Side-chain swaps in a nanobody designed against Microviridae VP5

The site on VP5, a protein from an unclassified member of the Microviridae, poses a mixed chemical problem. Nonpolar side chains from helices and strands lie alongside acidic residues and a loop with accessible backbone. A binder must cover the greasy parts while offering partners to any polar groups it pulls out of water. Here a 119-residue nanobody is altered by one or two swaps at a time, and each variant is compared with the running best. Nothing was tested at the bench, so all structures and all changes in binding are a model's predictions.

The target sequence, which may be one domain of VP5, is: MTLEIYAIKDELAGTFGNLMIMNPKVVQRTFKWLTAETEKADCDDKRIYKMGIYDNETGQIQSQTPELVYNMEQEKKAMEEK

The starting nanobody is: QVQLQESGGGLVQSGGSLRLSCAASRNISSFYRMGWYRQAPGNQRELVASITNNGSISYVDSVKGRFTISRDIAENTVYLQMNSLNPEDTAVYYCKGLEIGIDPPGAYWGKGTQVTVSS

Predicted structure:
């Protein structure tokens, strides 16, 4: 199965956190859940990027230029305004 | 099933120190974020300190310079060193862990440890 590799970037520090290998079918709801469970101050400056793919049958990893897929700061703000 | 167990609470005089421990039943490197929360009677549970799996740390302003969060991955334990305690720090302290590399993702809480600071 082809899994996807993600990392959360602290845009203020300019650094990516640890890699997370995830099933692509559930990642959007997982990121929304994570944002809801994370305190607002800890969502500030945080964005989630797709970093590549991992095939768990062949063991192959392909990296890519990081692609923004979720903005924790903006989503947290939207959750709290409602 | 993940279990978090706090220890190290107790009664201490103002100006004193305590060290809280949170032992996990699963490798803590799998947790995106672990943290300490506290709840005094009649108040909402509030974040005190948190640490991510790559070591990024945050504190609430009222504890900065007095409290230090740390972890020992080999012991599967997160710590909270609490110095210069005052009566306003009196609360039940809870450990929380967030695990997101699984489906469904999980938020886990310990049962809490009482910290009481006498004047």
């Amino acid at each position: 199965m082809t899994l996807e590799i993600y990392a959360i970037k602290d845009e203020l520090a300019g650094t990516f956190g640890n890699l997370m290998i995830m099933n692509p079918k559930v990642v959007q709801r997982t990121f929304k859940w994570l944002t809801a469970e994370t305190e607002k101050a800890d969502c500030d400056d945080k964005r989630i990027y797709k970093m590549g793919i991992y095939d768990n049958e062949t063991g192959q990893i392909q990296s890519q230029t990081p692609e923004l897929v979720y903005n924790m700061e903006q989503e947290k703000k939207a959750m709290e305004e409602k | 099933q993940v279990q978090l167990q706090e220890s190290g609470g107790g009664l201490v005089q103002s100006g004193g120190s305590l060290r809280l421990s949170c032992a996990a039943s699963r490798n803590i490197s799998s947790f995106y974020r672990m943290g300490w929360y506290r709840q005094a009677p009649g108040n909402q549970r509030e974040l005190v300190a948190s640490i991510t799996n790559n070591g990024s740390i945050s504190y609430v302003d009222s504890v900065k310079g007095r409290f230090t969060i740390s972890r020992d991955i080999a012991e599967n334990t997160v710590y909270l060193q609490m110095n210069s305690l005052n009566p306003e720090d009196t609360a039940v302290y809870y450990c929380k862990g967030l695990e997101i590399g699984i489906d469904p993702p999980g938020a886990y809480w310990g049962k809490g440890t009482q910290v009481t600071v006498s004047s």

Residues are numbered sequentially along each chain, not by an antibody scheme, and swaps always refer to the binder. At the start, the binder's CDR1 touches target Ile8, Leu34 and Asp42. Its CDR2 reaches from Asp42 to the Gly17–Asn18 loop, and its CDR3 lies mainly along the helical surface around target Trp33.

The first variant carries S58R in CDR2, where the serine hydrogen-bonds to target Asp42. The swap is predicted to be tolerated, with no real gain or loss. Arginine forms a salt bridge with Asp42 and packs against it and target Ala41. Trading one polar contact for another may bring little once the cost of desolvating and ordering a long side chain is paid. The starting design remains the running best.

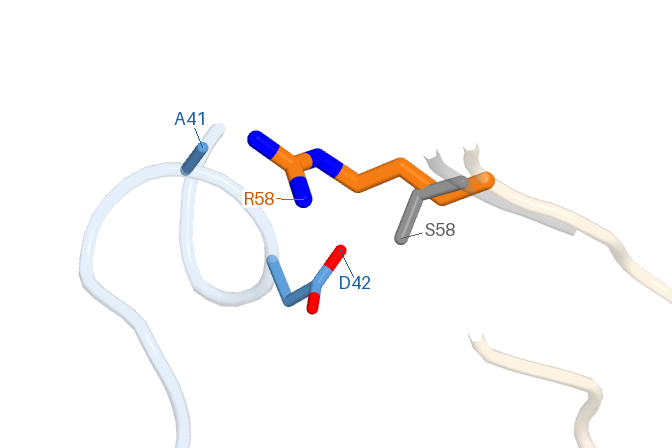
S58R is shown with target Ala41 and Asp42, with the old side chain gray, the new one orange and target residues blue, as in all close-ups. These views use one predicted model apiece and draw its polar contacts as dashes; the discussion ignores those that don't recur across predictions.

I100S and P105A together alter CDR3. Binder Ile100 rests on target Met20, Trp33 and Leu34, and binder Pro105 on target Thr30 and Trp33. The pair is predicted to be severely damaging and is dropped. No reliable complex emerges, so new contacts cannot be described. Both swaps remove nonpolar surface from the same patch, a plausible cause, but their shares cannot be separated.

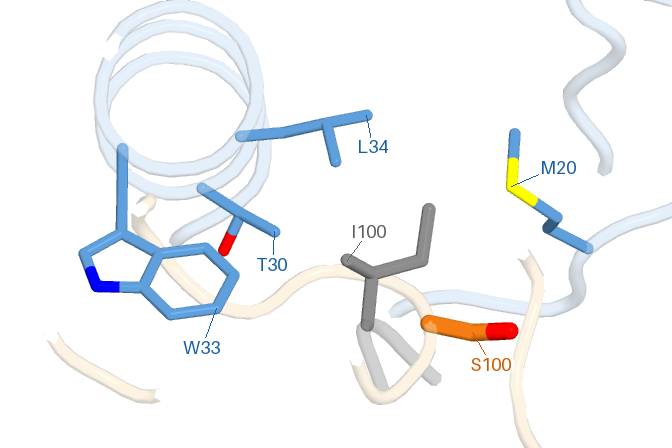
I100S is overlaid on the earlier design's pose, with target Met20, Thr30, Trp33 and Leu34.

N54R replaces a CDR2 asparagine that lies against target Gly17. Arginine here is predicted to be highly damaging and is not kept. The binder no longer settles into a trustworthy pose. Because glycine has no side chain, its neighbour lies close to the target's backbone, where a long, charged group may not fit.

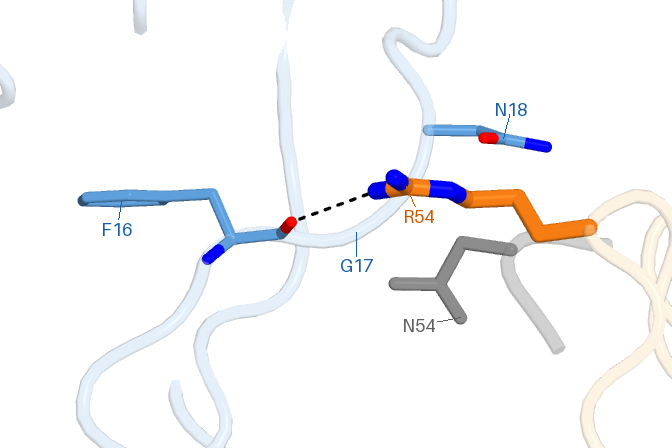
N54R is shown with target Phe16, Gly17 and Asn18.

In T52F, the CDR2 threonine being replaced has no consistent contact with the target. This change is predicted to be advantageous, and the variant becomes the running best. Phenylalanine packs on target Asp42 and Lys46. Meanwhile binder Arg33 stops packing on Asp42 and gains a salt bridge to target Glu39. The ring probably fills space that threonine could not reach, since even charged residues offer methylene groups to pack against.

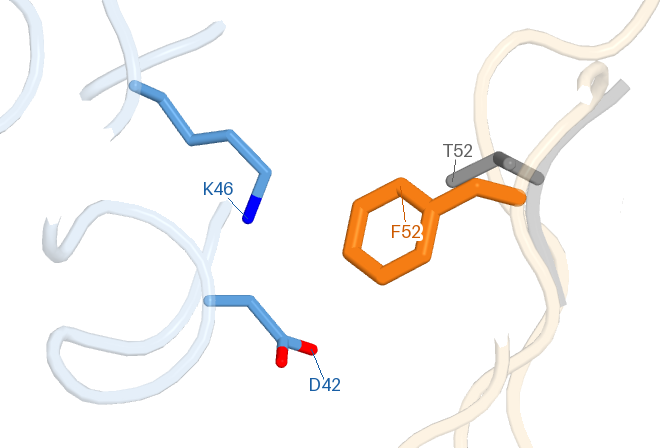
T52F is shown with target Asp42 and Lys46.

The next variant combines Y32V in CDR1 with S50Y in CDR2. Binder Tyr32 sits on target Ile8 and Leu34, while binder Ser50 hydrogen-bonds to target Asp42. The combination is predicted to be very damaging and is discarded. Its binding geometry is too uncertain to read. Valine may fall short of the nonpolar pair, tyrosine may crowd Asp42, or both.

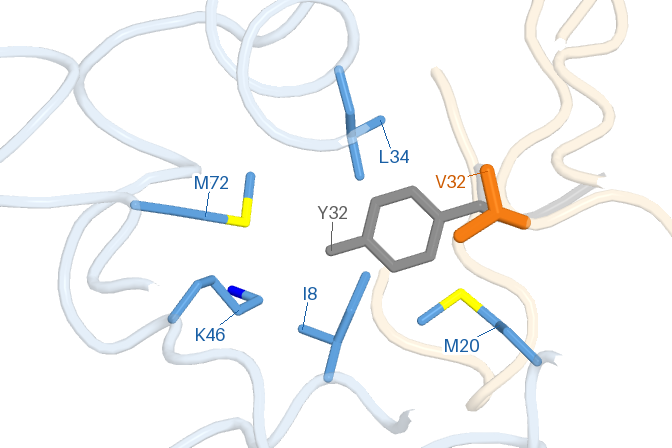
Y32V is shown with target Ile8, Met20, Leu34, Lys46 and Met72.

Y32W and I100V change the binder's tyrosine on target Ile8 and Leu34 and its isoleucine on target Met20, Trp33 and Leu34. Together they are predicted to be advantageous, and both enter the running best. The tryptophan keeps tyrosine's partners and extends to target Thr38, Lys46 and Met72, while the valine holds Met20 and Leu34 but leaves Trp33. In CDR2, Asn53 gains a hydrogen bond to the backbone of target Asn18, Asn54 leaves target Gly17 to bond with Thr15, and Ser56 bonds to target Asp10. Binder Asp103 loses its packing on target Val26 and its salt bridge to Arg29. Broader coverage by the indole and a reseated CDR2 could explain the gain, though neither swap is tested alone.

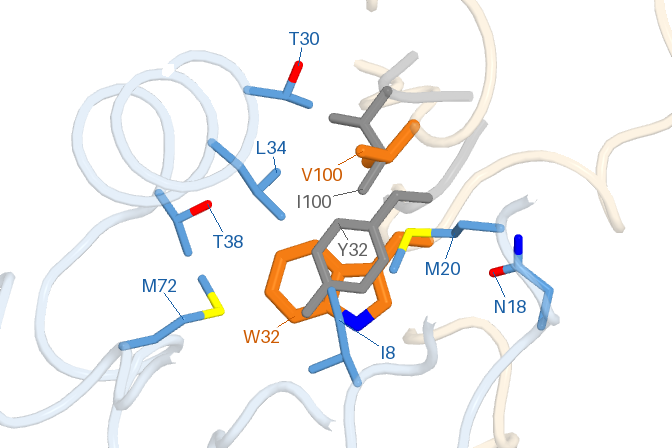
Y32W and I100V are shown with target Ile8, Asn18, Met20, Thr30, Leu34, Thr38 and Met72.

L98F enlarges a CDR3 leucine that now packs on target Leu34 and Glu37. The swap is predicted to be strongly damaging, so leucine stays. Phenylalanine retains both partners and adds target Trp33, which means the contacts do not explain the loss. The rigid ring may be accommodated only with strain.

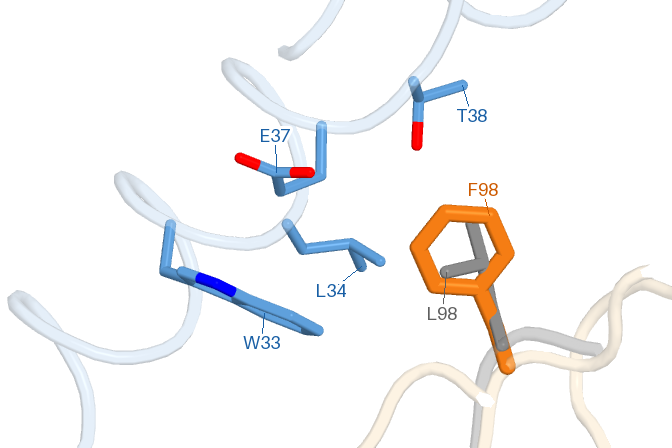
L98F is shown with target Trp33, Leu34, Glu37 and Thr38.

With N54I, the residue exchanged is the CDR2 asparagine that hydrogen-bonds to target Thr15. Isoleucine is predicted to be severely damaging and is set aside. It packs on target Gly17, but the hydrogen bonds from binder Asn53 to target Asn18 and from binder Ser56 to target Asp10 disappear, as does the contact of binder Trp32 with target Lys46. A bulkier, nonpolar group here seems to unseat its neighbours, in keeping with the poor fit of arginine.

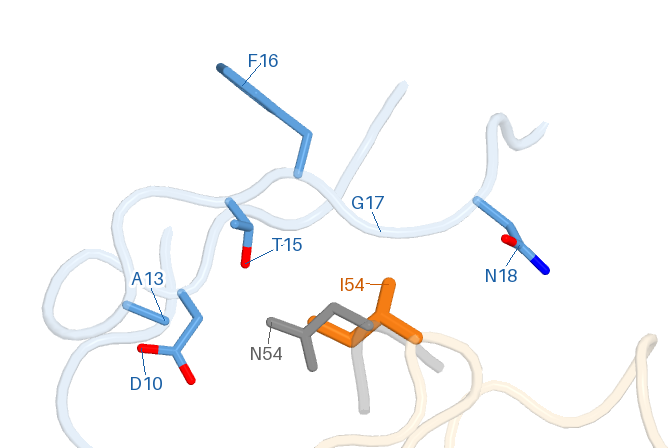
N54I is shown with target Asp10, Ala13 and Thr15 through Asn18.

F52L puts an aliphatic residue in place of the CDR2 ring that covers target Asp42 and Lys46. The result is predicted to be highly damaging, and phenylalanine is retained. Leucine reaches Asp42 but not Lys46, and a new backbone hydrogen bond from binder Ser29 to target Asn18 does not compensate. Taken with the original threonine, this suggests that the position needs the reach or flat face of a ring, beyond hydrophobicity alone.

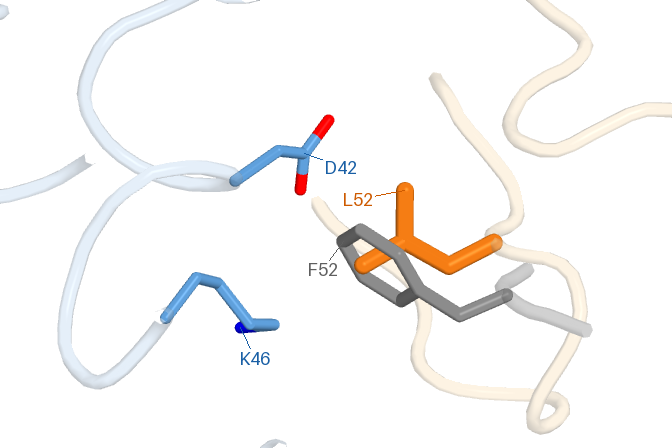
F52L is shown with target Asp42 and Lys46.

N53D concerns the CDR2 asparagine that packs on target Asn18 and hydrogen-bonds to its backbone. Aspartate is predicted to be strongly advantageous, giving a new running best. It preserves both interactions and adds packing on target Gly17, and the backbone of binder Ser29 bonds to Asn18. A carboxylate has nearly the shape of the amide but accepts hydrogen bonds more strongly, which may suit a backbone NH. The Ser29 bond also appeared with F52L, so it is unlikely to account for the gain by itself.

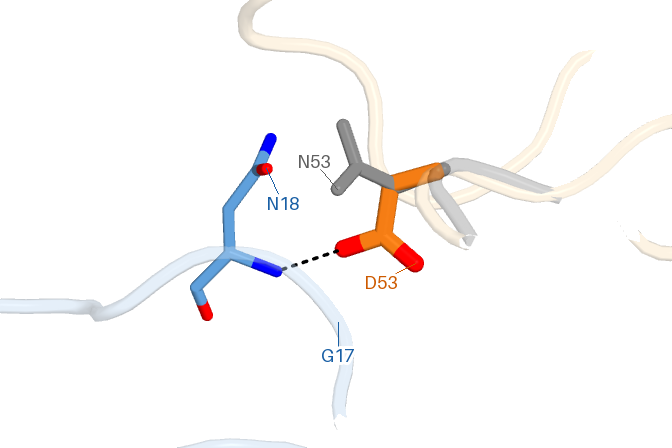
N53D is shown with target Gly17 and Asn18.

P105I exchanges the CDR3 proline that lies on target Thr30 and Trp33. Here the swap is predicted to be very damaging and is not adopted. Isoleucine touches the same residues, and binder Ser58 loses its hydrogen bond to target Asp42, a change that explains little. Proline's compact ring and its restraint of the loop backbone may be what matter.

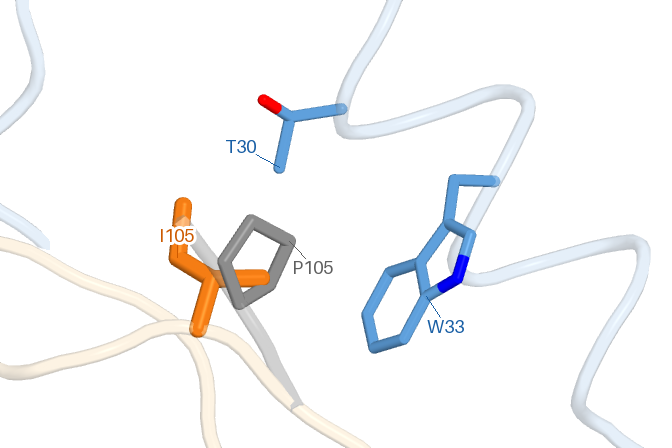
P105I is shown with target Thr30 and Trp33.

N54T and S58H replace CDR2 residues that hydrogen-bond to target Thr15 and Asp42, respectively. This pairing is predicted to be tolerated, leaving the running best unchanged. Threonine only grazes target Asp10, Thr15, Phe16 and Gly17, and histidine only brushes target Ala41 and Asp42. Neither of the original hydrogen bonds appears essential. At position 54, being small and polar may count for more than any particular bond.

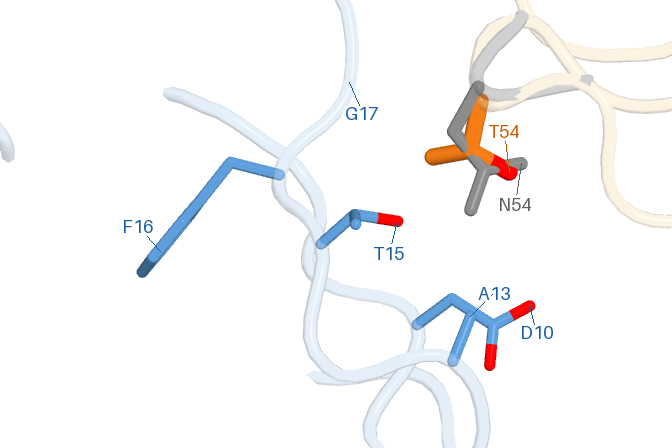
N54T is shown with target Asp10, Ala13, Thr15, Phe16 and Gly17.

Another variant joins N54T to P105G, replacing the binder's asparagine at target Thr15 and its proline on target Thr30 and Trp33. It is predicted to be damaging, though less so than P105I, and is dropped. Threonine again makes only glancing contact, and glycine scarcely reaches Trp33. Since threonine was tolerated alongside S58H, suspicion falls on the glycine, which removes packing and loosens the loop, but it is not tested alone.

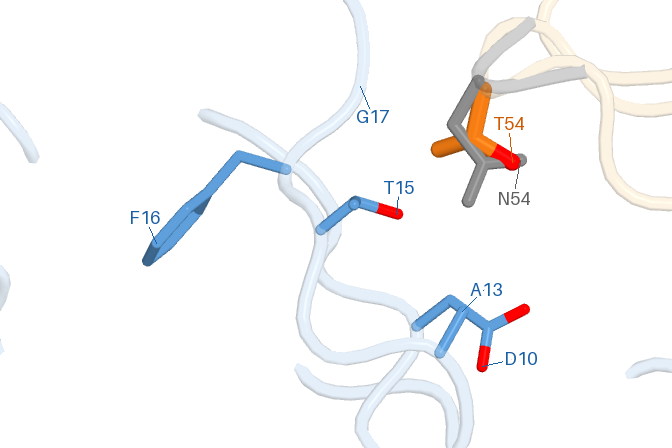
N54T is shown with target Asp10, Ala13, Thr15, Phe16 and Gly17.

S56G and P105Y alter the CDR2 serine bonded to target Asp10 and the CDR3 proline on target Thr30 and Trp33. The two together are predicted to be severely damaging, and neither is kept. Glycine makes no lasting contact, while tyrosine keeps proline's partners. Binder Ile102 now packs on target Ile21 and forms a backbone-to-backbone hydrogen bond with it, and binder Ala107 leaves target Trp33. CDR3 appears to shift without its proline, although the lost serine bond may also contribute.

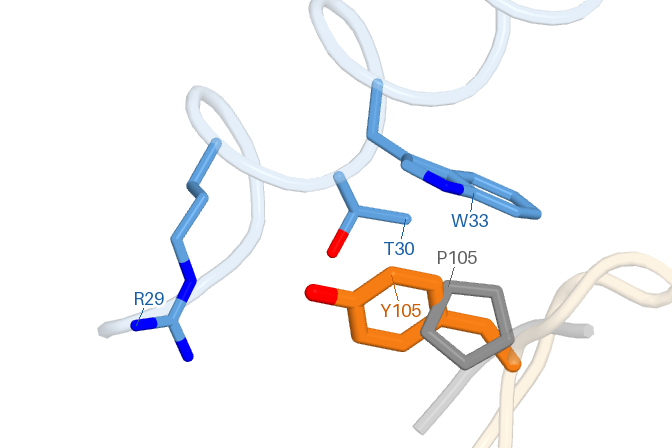
P105Y is shown with target Arg29, Thr30 and Trp33.

S58H by itself replaces the CDR2 serine bonded to target Asp42. Histidine is predicted to be tolerated but no better, so serine stays. This time the histidine makes its own hydrogen bond to Asp42. With serine, arginine and histidine all faring alike, the position probably has room for varied polar side chains.

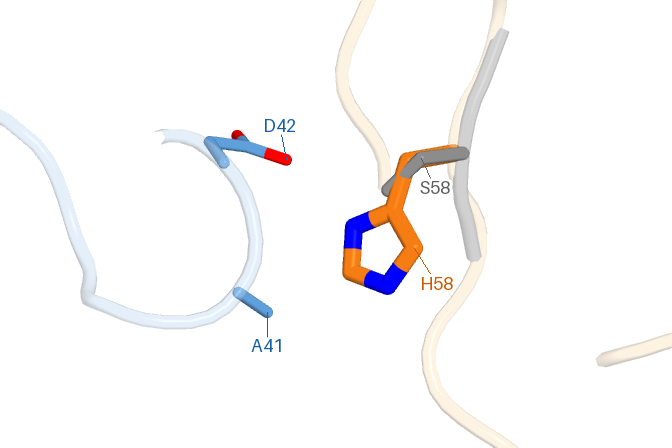
S58H is shown with target Ala41 and Asp42.

S56R comes with G106S, changing the CDR2 serine bonded to target Asp10 and a CDR3 glycine that just skims target Trp33. The variant is predicted to be tolerated, with no net effect, and is not carried forward. Arginine packs on Asp10 and forms a salt bridge with it, but also approaches target Lys46, so attraction and repulsion may cancel. The new serine hardly meets Trp33. Binder Lys96 and Ala107 gain packing on target Glu37, whereas binder Arg33 and Leu98 lose theirs on target Asp42 and Leu34, respectively.

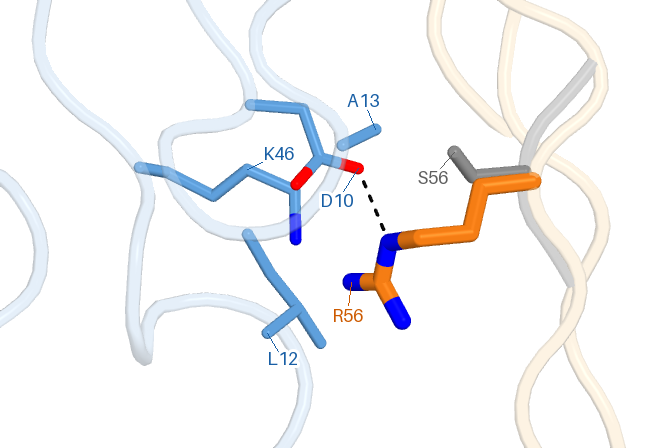
S56R is shown with target Asp10, Leu12, Ala13 and Lys46.

G106S alone changes the CDR3 glycine at the margin of target Trp33. It is predicted to be tolerated, and the running best stands. Serine remains peripheral, while binder Lys96 and Ala107 again pack on target Glu37 and binder Leu98 leaves target Leu34. These small shifts seem to balance, and the result suggests that S56R was also roughly neutral.

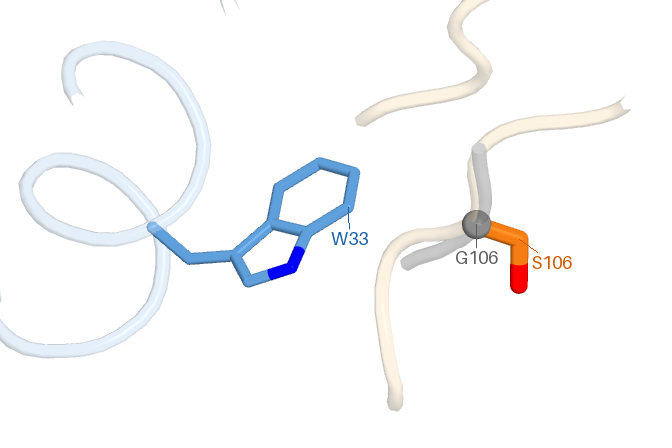
G106S is shown with target Trp33.

D53R and L98E reverse the charge of the CDR2 aspartate at target Gly17 and Asn18 and add a charge to the CDR3 position that packs on target Leu34. This variant is predicted to be highly damaging and is discarded. The model finds no dependable arrangement of the two chains. Arginine cannot take over aspartate's role as an acceptor, and glutamate would sit near nonpolar Leu34 and acidic Glu37 of the target. Either could be responsible.

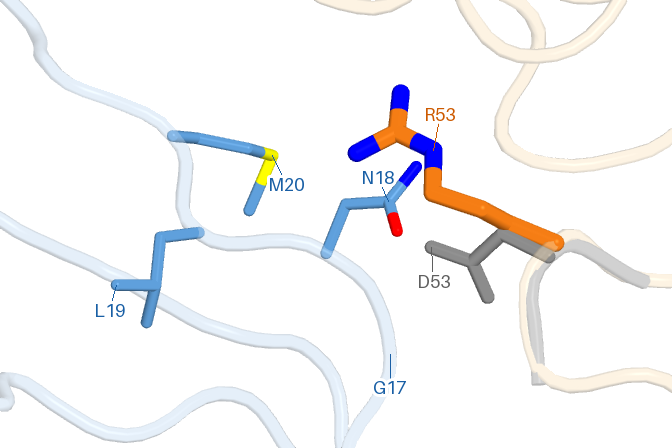
D53R is overlaid on the earlier design's pose, with target Gly17, Asn18, Leu19 and Met20.

The best design overall carries Y32W, T52F, N53D and I100V. It is predicted to bind far better than the starting nanobody, and its interface is modelled with confidence.

Its sequence is: QVQLQESGGGLVQSGGSLRLSCAASRNISSFWRMGWYRQAPGNQRELVASIFDNGSISYVDSVKGRFTISRDIAENTVYLQMNSLNPEDTAVYYCKGLEVGIDPPGAYWGKGTQVTVSS

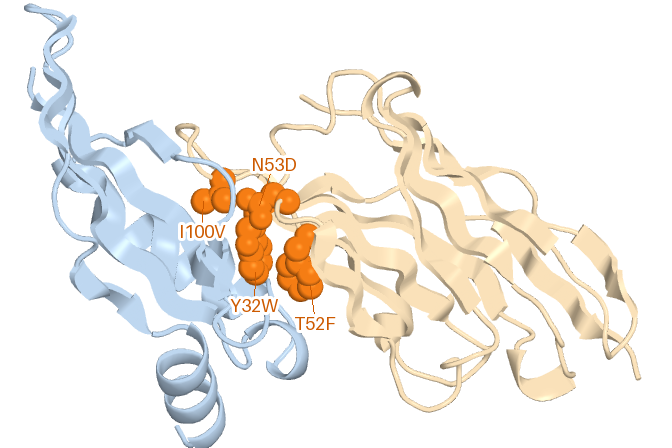
The whole final complex is shown with the target pale blue, the binder pale orange and the side chains that differ from the start as orange spheres.

Against this target, the predictions favor nonpolar side chains matched closely to the space available. On the binder, that means tryptophan at 32 over target Ile8, Leu34 and Met72, together with valine at 100 on target Met20 and Leu34. It also means phenylalanine at 52 across target Asp42 and Lys46, leucine at 98, and proline at 105 on target Thr30 and Trp33. Along the target's Thr15–Asn18 stretch they favor short polar residues, with aspartate at binder position 53 and asparagine, or perhaps threonine, at 54.

Binder Arg33, Tyr37, Ser50 and Lys96 meet the acidic target residues Glu37, Glu39 and Asp42 in the final model, though none is varied alone. Binder positions 58 and 106, and probably 56, accept the polar swaps tried, but the added salt bridges at 56 and 58 bring no predicted gain. The predictions argue against long or bulky residues at 54, leucine at 52, an aromatic ring at 98 and replacement of the proline at 105. The paired swaps also counsel caution about shrinking position 32, enlarging 50, reversing the charge at 53, or making 98 or 100 polar.